# Reading a minibinder interface, replacement by replacement

A proline sits between a glutamine and a glutamate on the target's surface, a small nonpolar ring in polar company. The target is an antibiotic biosynthesis monooxygenase from Deinococcus, and the binder is a helical protein of 91 residues.

Target sequence: MILSHGTLTFPAAPLDTARSMMRDLAAQTRTEPGCLLYQVSENLETPGGFIISEQWESMDAMQVHLNQPEVGELVEKVKGMGVNDLSITAWSAGEATKIM

Starting binder: MGELKKLVREFIREIREAAREIREKAKKAEGEEAKEIIKKLERYRKSIEKNVSYVSRRVDSLNEEDERSARKILRYLKSRLRGILRALEAQ

Predicted starting complex, target first:
Amino acid sequence: MILSHGTLTFPAAPLDTARSMMRDLAAQTRTEPGCLLYQVSENLETPGGFIISEQWESMDAMQVHLNQPEVGELVEKVKGMGVNDLSITAWSAGEATKIM
Amino acid sequence: MGELKKLVREFIREIREAAREIREKAKKAEGEEAKEIIKKLERYRKSIEKNVSYVSRRVDSLNEEDERSARKILRYLKSRLRGILRALEAQ
């Protein structure tokens, strides 16, 4: 199991395009092999900030996703919108324990 | 394991055949819109090749569960290649 945390900030308003793009990315990514979870949220404490929460069956599945041309195209587009802080970190997770 | 290696080799051959088809279509393309679409299809084919090469390098170190995951990934990549070839025919 792979867990991933990503952050990026769109510096300019309005955020309608950013929301649409991130929503579409999440919907498409959920159809890919090995994607268990793909959620995009807005950061309450950072205007224009987005948080990406992901779960993948394997690092291989995540790497295949990252190599998809649509992902590279999105990364270039968000840079063109002024994003310069895109950061994604992944961890190999052990057995999950439900707390609540 | 030997079956997964065989699948990868066969798919690499399919990807190379698609490259030849894209090159032949690019030679006959008329108009900038068609040329741009065909260039995009070649970028997408190259991405599939990159991913299959990645899987190929991993094949000898996969456990049973990872082999099942790799087979799902290969089926997905084959579906994408078929989509590329259909889009190419429309040009």

Every structure here is computed, and every verdict on binding comes from those models rather than from measurement. The binder's second and third helices face the target. Each mutant is made from the baseline, the best design so far, and compared with it.

## Y44G and R58K

Problem: True or false: with Y44G and R58K, the binder is predicted to bind less well than the baseline.

Solution: True, far less well, and no reliable pose emerges. Binder Y44 lies against target P69 and E70 and hydrogen-bonds to E73, while binder R58 forms a salt bridge with target D60. Glycine removes the ring altogether, and lysine keeps the charge but shortens the reach.

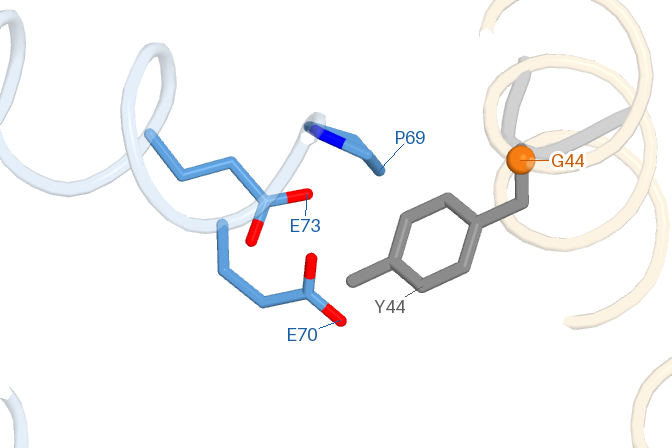
Y44G beside target P69, E70 and E73, with the old side chain gray, the new one orange and target residues blue. Each close-up shows one of several predicted models, with close polar atoms joined by dashes; the discussion ignores those that don't recur across predictions.

## S47P, I73F and R80P

Problem: Would dropping S47P, I73F and R80P from the panel mean missing a better predicted binder?

Solution: No, predicted binding declines sharply, and the mutant's placement is uncertain. The prolines fall within helices, which they probably disrupt. Phenylalanine may also crowd the spot where binder I73 meets target P33, D60, A61 and V64.

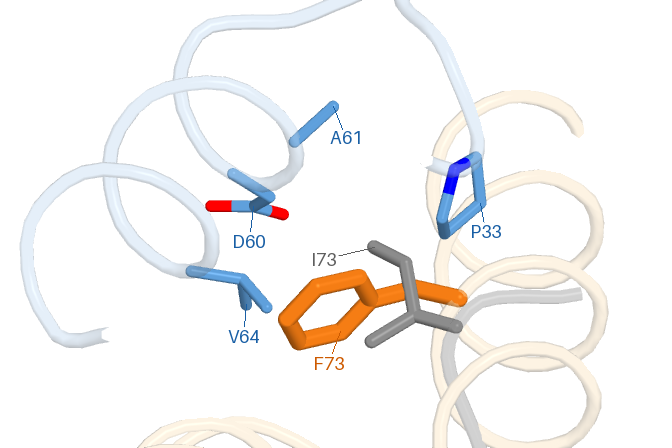
I73F laid onto the baseline pose, with target P33, D60, A61 and V64.

## S47Q and R80A

Problem: Would ordering S47Q with R80A give me a better binder, by prediction?

Solution: No, a far worse one, without a dependable pose. Binder S47 sits against target P69 and hydrogen-bonds to the N67 backbone, where glutamine may be too long. Alanine cannot reproduce binder R80's hydrogen bond to target Q68 or its salt bridge with E70.

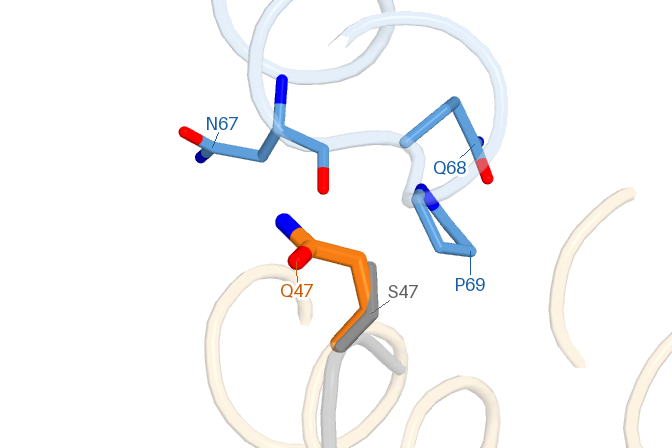
S47Q laid onto the baseline pose, with target N67, Q68 and P69.

## S69G and L77F

Problem: True or false: S69G and L77F weaken predicted binding.

Solution: True, greatly, and the model cannot place the mutant with confidence. Binder S69 only grazes target E57 and S58, as binder L77 does target V64 and Q68, so lost contacts explain little. Glycine may loosen the third helix, or phenylalanine may not fit.

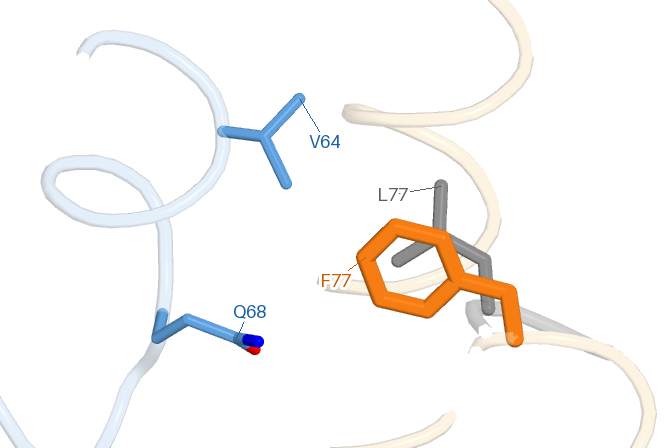
L77F near target V64 and Q68.

## N51Q and L62R

Problem: If I skip N51Q with L62R, do I miss a predicted improvement?

Solution: No, modelled binding declines. Binder N51 hydrogen-bonds to target N67 and the backbone of V64. Glutamine still touches both but makes neither bond, suggesting that its extra carbon misplaces the amide. In the binder's loop, R62 gives up leucine's faint contact with target D60.

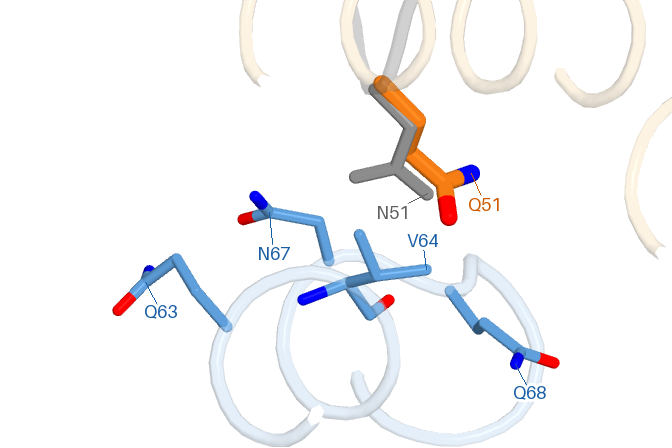
N51Q among target Q63, V64, N67 and Q68.

## S47V and I73E

Problem: Should I expect a better binder from S47V and I73E?

Solution: No, a far worse one is predicted, with no settled pose. Branched valine may crowd target P69. Glutamate at binder position 73 would put a negative charge against nonpolar target P33 and V64, close to acidic D60.

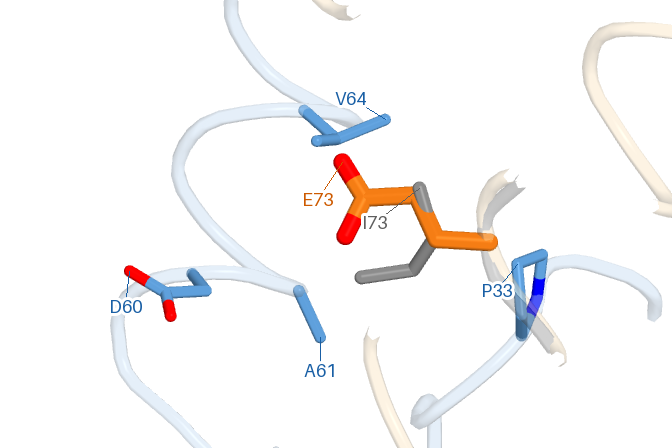
I73E laid onto the baseline pose, with target P33, D60, A61 and V64.

## E21K and S47A

Problem: True or false: with E21K and S47A, predicted binding falls below the baseline's.

Solution: False; it improves, and both replacements carry forward. Binder A47 loses serine's hydrogen bond to the target N67 backbone but still rests on P69. A small, helix-favoring side chain plausibly suits this spot. Binder position 21 makes no lasting target contact before or after, though its contribution cannot be excluded.

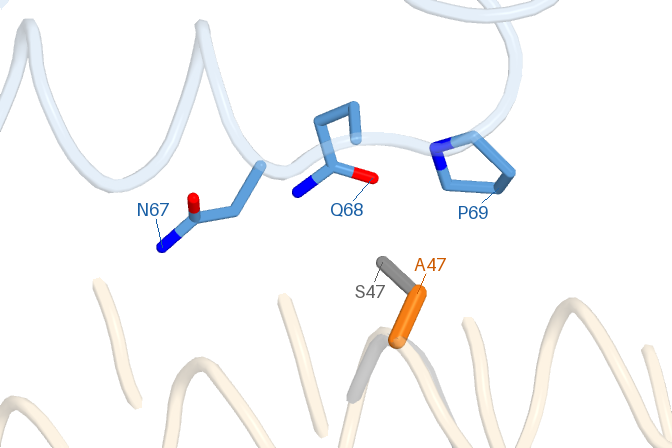
S47A beside target N67, Q68 and P69.

## N51Q, R58K and S69N

Problem: Would leaving out N51Q, R58K and S69N cost me a better predicted binder?

Solution: No, predicted binding drops steeply, and no trustworthy pose remains. The binder's hydrogen bonds to target V64 and N67 and its salt bridge with D60 are all at stake. N51Q and R58K have each appeared in a weaker mutant, though never alone.

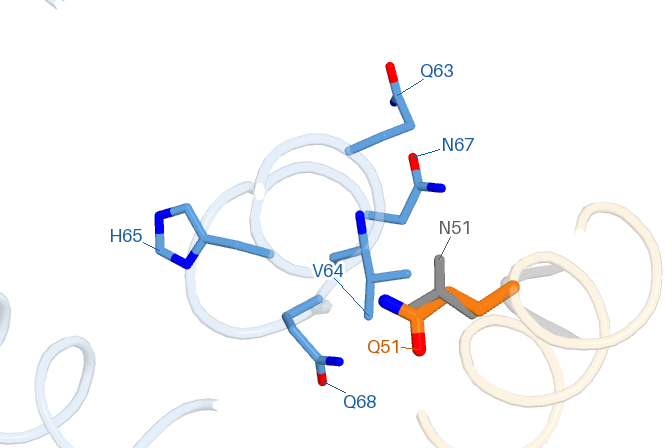
N51Q laid onto the baseline pose, with target Q63, V64, H65, N67 and Q68.

## Y44L and K72I

Problem: Would ordering Y44L with K72I improve on my current binder's prediction?

Solution: No, it fares far worse, and its position on the target is unresolved. Leucine cannot make binder Y44's hydrogen bond to target E73, and isoleucine cannot make binder K72's salt bridge with target E57. Both leave an acidic group facing hydrocarbon.

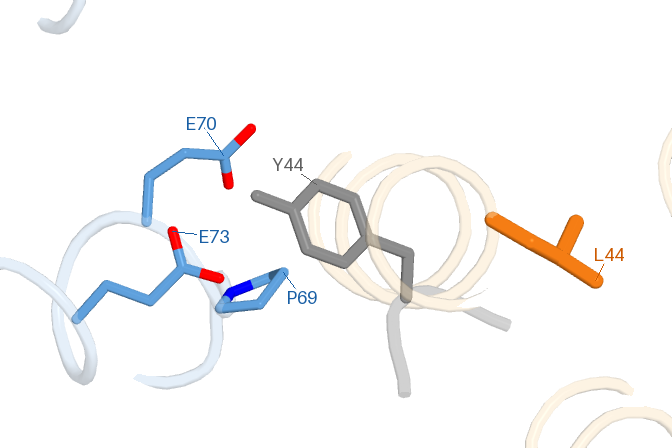
Y44L laid onto the baseline pose, with target P69, E70 and E73.

## N51I and R58G

Problem: True or false: N51I and R58G lower the expected affinity.

Solution: True, by a wide margin, and the pose becomes doubtful. Isoleucine has no amide to offer target N67 or the V64 backbone. Glycine removes the charge paired with target D60 and may destabilize the binder's second helix.

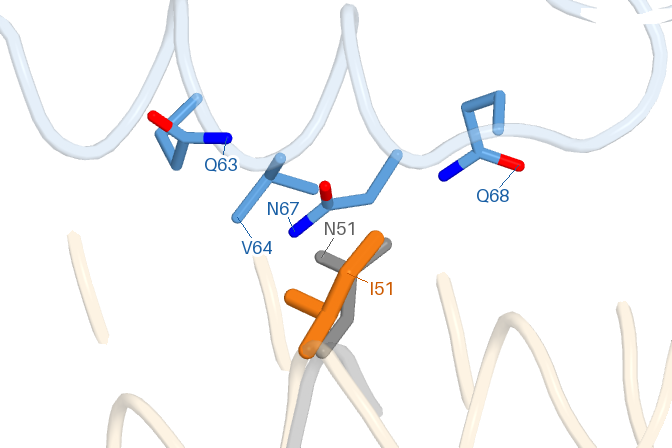
N51I laid onto the baseline pose, with target Q63, V64, N67 and Q68.

## Y44F and K72F

Problem: If I drop Y44F with K72F, am I discarding a better predicted binder?

Solution: No, modelled binding is far weaker, with no convincing placement. Phenylalanine keeps binder Y44's ring but lacks the hydroxyl that reaches target E73. Since K72F also removes the charge facing target E57, the hydroxyl's own worth stays unknown.

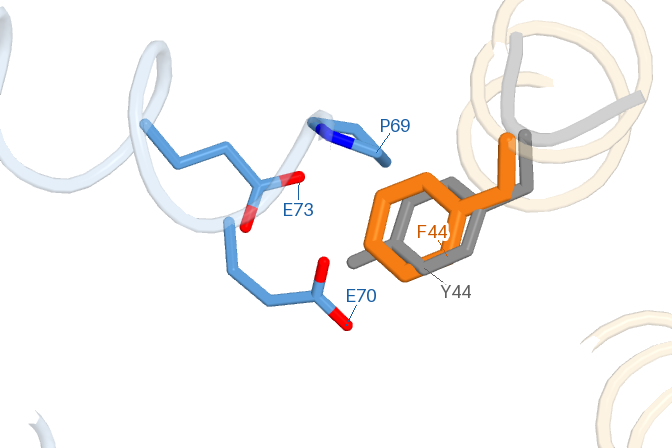
Y44F beside target P69, E70 and E73.

## S56R, K72R and Y76W

Problem: Would S56R, K72R and Y76W give me a better binder, as computed?

Solution: Yes, a better one, and it becomes the baseline. Binder R72 preserves the salt bridge with target E57. Where binder Y76 touches target P33, the broader W76 also reaches E32 and Q68, although binder R80 stops leaning on Q68. Binder position 56 has no steady target contact either way. The wider coverage may help, but no replacement is isolated.

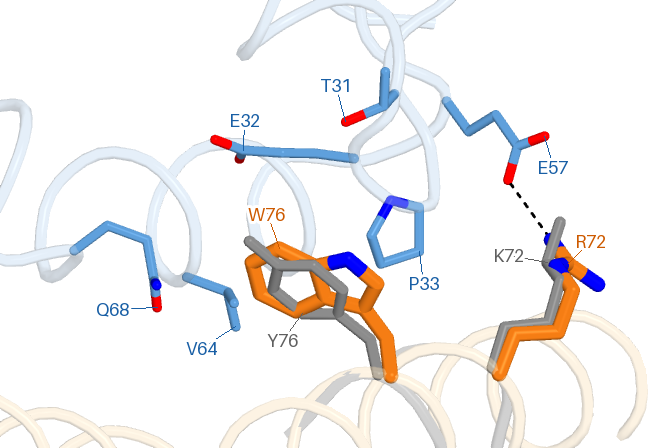
Y76W and K72R, with target E32, P33, E57 and Q68 among the residues drawn.

## R58F and R72K

Problem: True or false: R58F and R72K leave the binder with weaker predicted binding.

Solution: True, much weaker. Binder F58 still touches target D60 but cannot pair with its charge. Binder K72 keeps the salt bridge with target E57, so the lost bridge to D60 is the likelier cause.

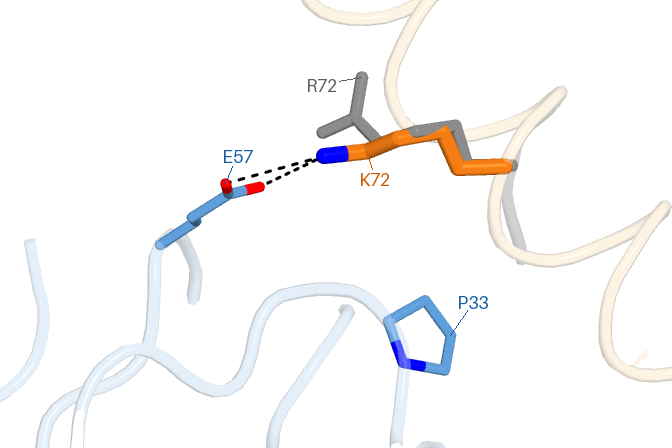
R72K near target P33 and E57.

## K50Q and R80H

Problem: Would cutting K50Q with R80H from the panel forfeit a predicted gain?

Solution: No, predicted binding falls a long way. Binder Q50 loses lysine's contact with target N67, and the shorter, mostly neutral H80 loses arginine's salt bridge with target E70. Binder Y44 also lets go of target E73, and binder N51 no longer bonds to the target V64 backbone, suggesting that the interface shifts.

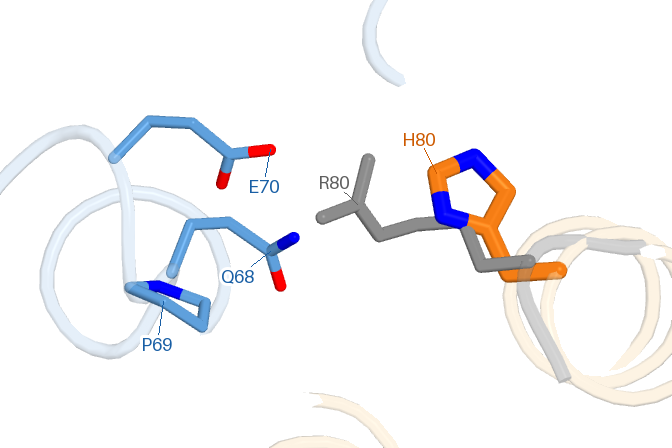
R80H near target Q68, P69 and E70.

## L62M and W76Y

Problem: Would ordering L62M with W76Y get me a stronger predicted binder?

Solution: Yes, and both replacements join the baseline. Binder Y76 keeps tryptophan's contacts with target E32 and P33 and hydrogen-bonds to Q68, which may explain the gain. Binder M62, like leucine, only brushes target D60. The improvement comes even though binder D66 now lies near the similarly charged target D60.

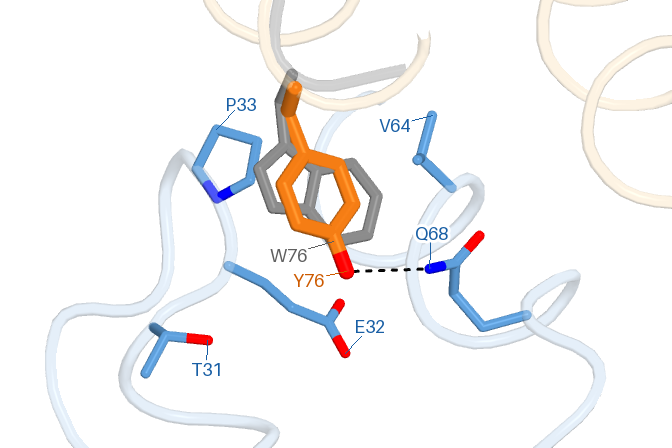
W76Y, with target E32, P33, V64 and Q68 among the residues drawn.

## Y54F and R58M

Problem: True or false: with Y54F and R58M, modelled binding no longer matches the baseline's.

Solution: True, it is far weaker. Both new side chains touch target D60, and binder F54 adds contact with target V64, but the hydrogen bond and salt bridge to D60 are gone. Covering that carboxylate without polar partners is probably costly. Binder N51 and Y76 also lose hydrogen bonds to target Q68, while binder R80 gains one.

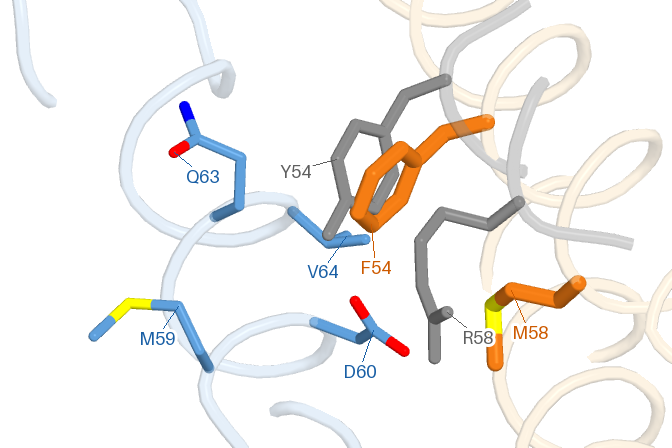
Y54F and R58M beside target M59, D60, Q63 and V64.

## I15A, Y44H and Y76W

Problem: If I set aside I15A, Y44H and Y76W, do I miss a better predicted binder?

Solution: No, predicted binding declines. Binder H44 keeps contact with target P69 but loses E70 and E73. Binder W76 touches target Q68 without tyrosine's hydrogen bond. I15A, away from the target, may loosen the binder's own packing. W76 also features in an earlier improvement, so blaming it alone would be unjustified.

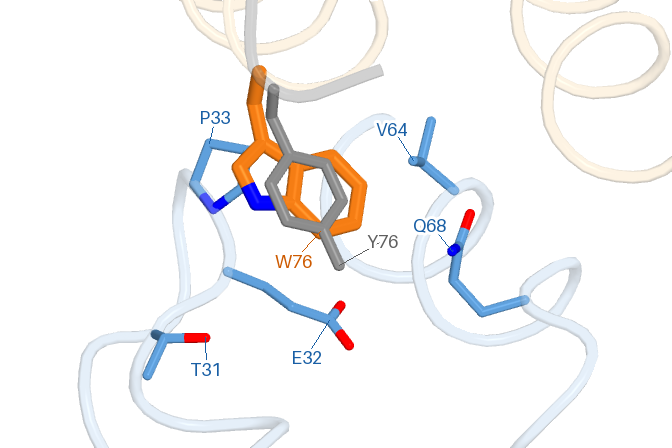
Y76W, with target E32, P33, V64 and Q68 among the residues drawn.

## What this target wants

The best design carries E21K, S47A, S56R, L62M and K72R, with tyrosine restored at position 76. It is predicted to bind far better than the start, with a confidently modelled interface.

Final binder: MGELKKLVREFIREIREAARKIREKAKKAEGEEAKEIIKKLERYRKAIEKNVSYVRRRVDSMNEEDERSARRILRYLKSRLRGILRALEAQ

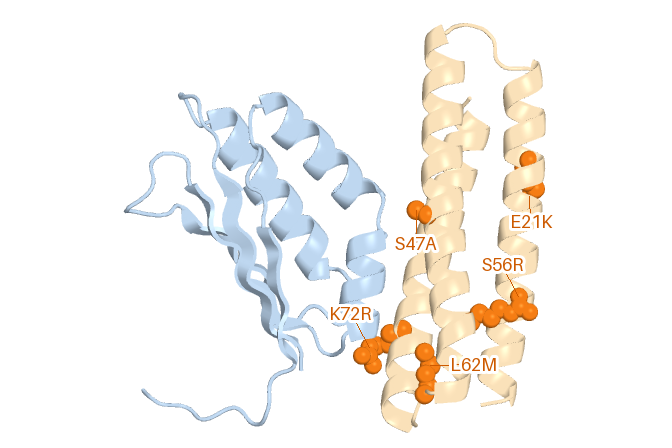
The final complex, with the target pale blue, the binder pale orange and side chains that differ from the start as orange spheres.

The predictions favor long, positive side chains opposite the target's acids: binder R58 at D60, arginine or lysine at binder position 72 for E57, and binder R80 at E70. They also favor tyrosines, which combine packing with hydrogen bonding: binder Y44 at target P69 and E73, binder Y54 at target D60, and binder Y76 at target P33 and Q68.

Between these, fit appears to matter. The models prefer a small residue such as binder A47 against target P69, binder K50 along target N67, the short amide of binder N51 at target V64 and N67, and nonpolar binder I73 on target P33 and V64.

They disfavor stripping polar partners from the target's acids, adding bulk at binder positions 47, 51, 73 or 77, placing a negative charge at binder position 73, and putting glycine or proline in the contacting helices. Because every mutant combines replacements, each preference remains an inference.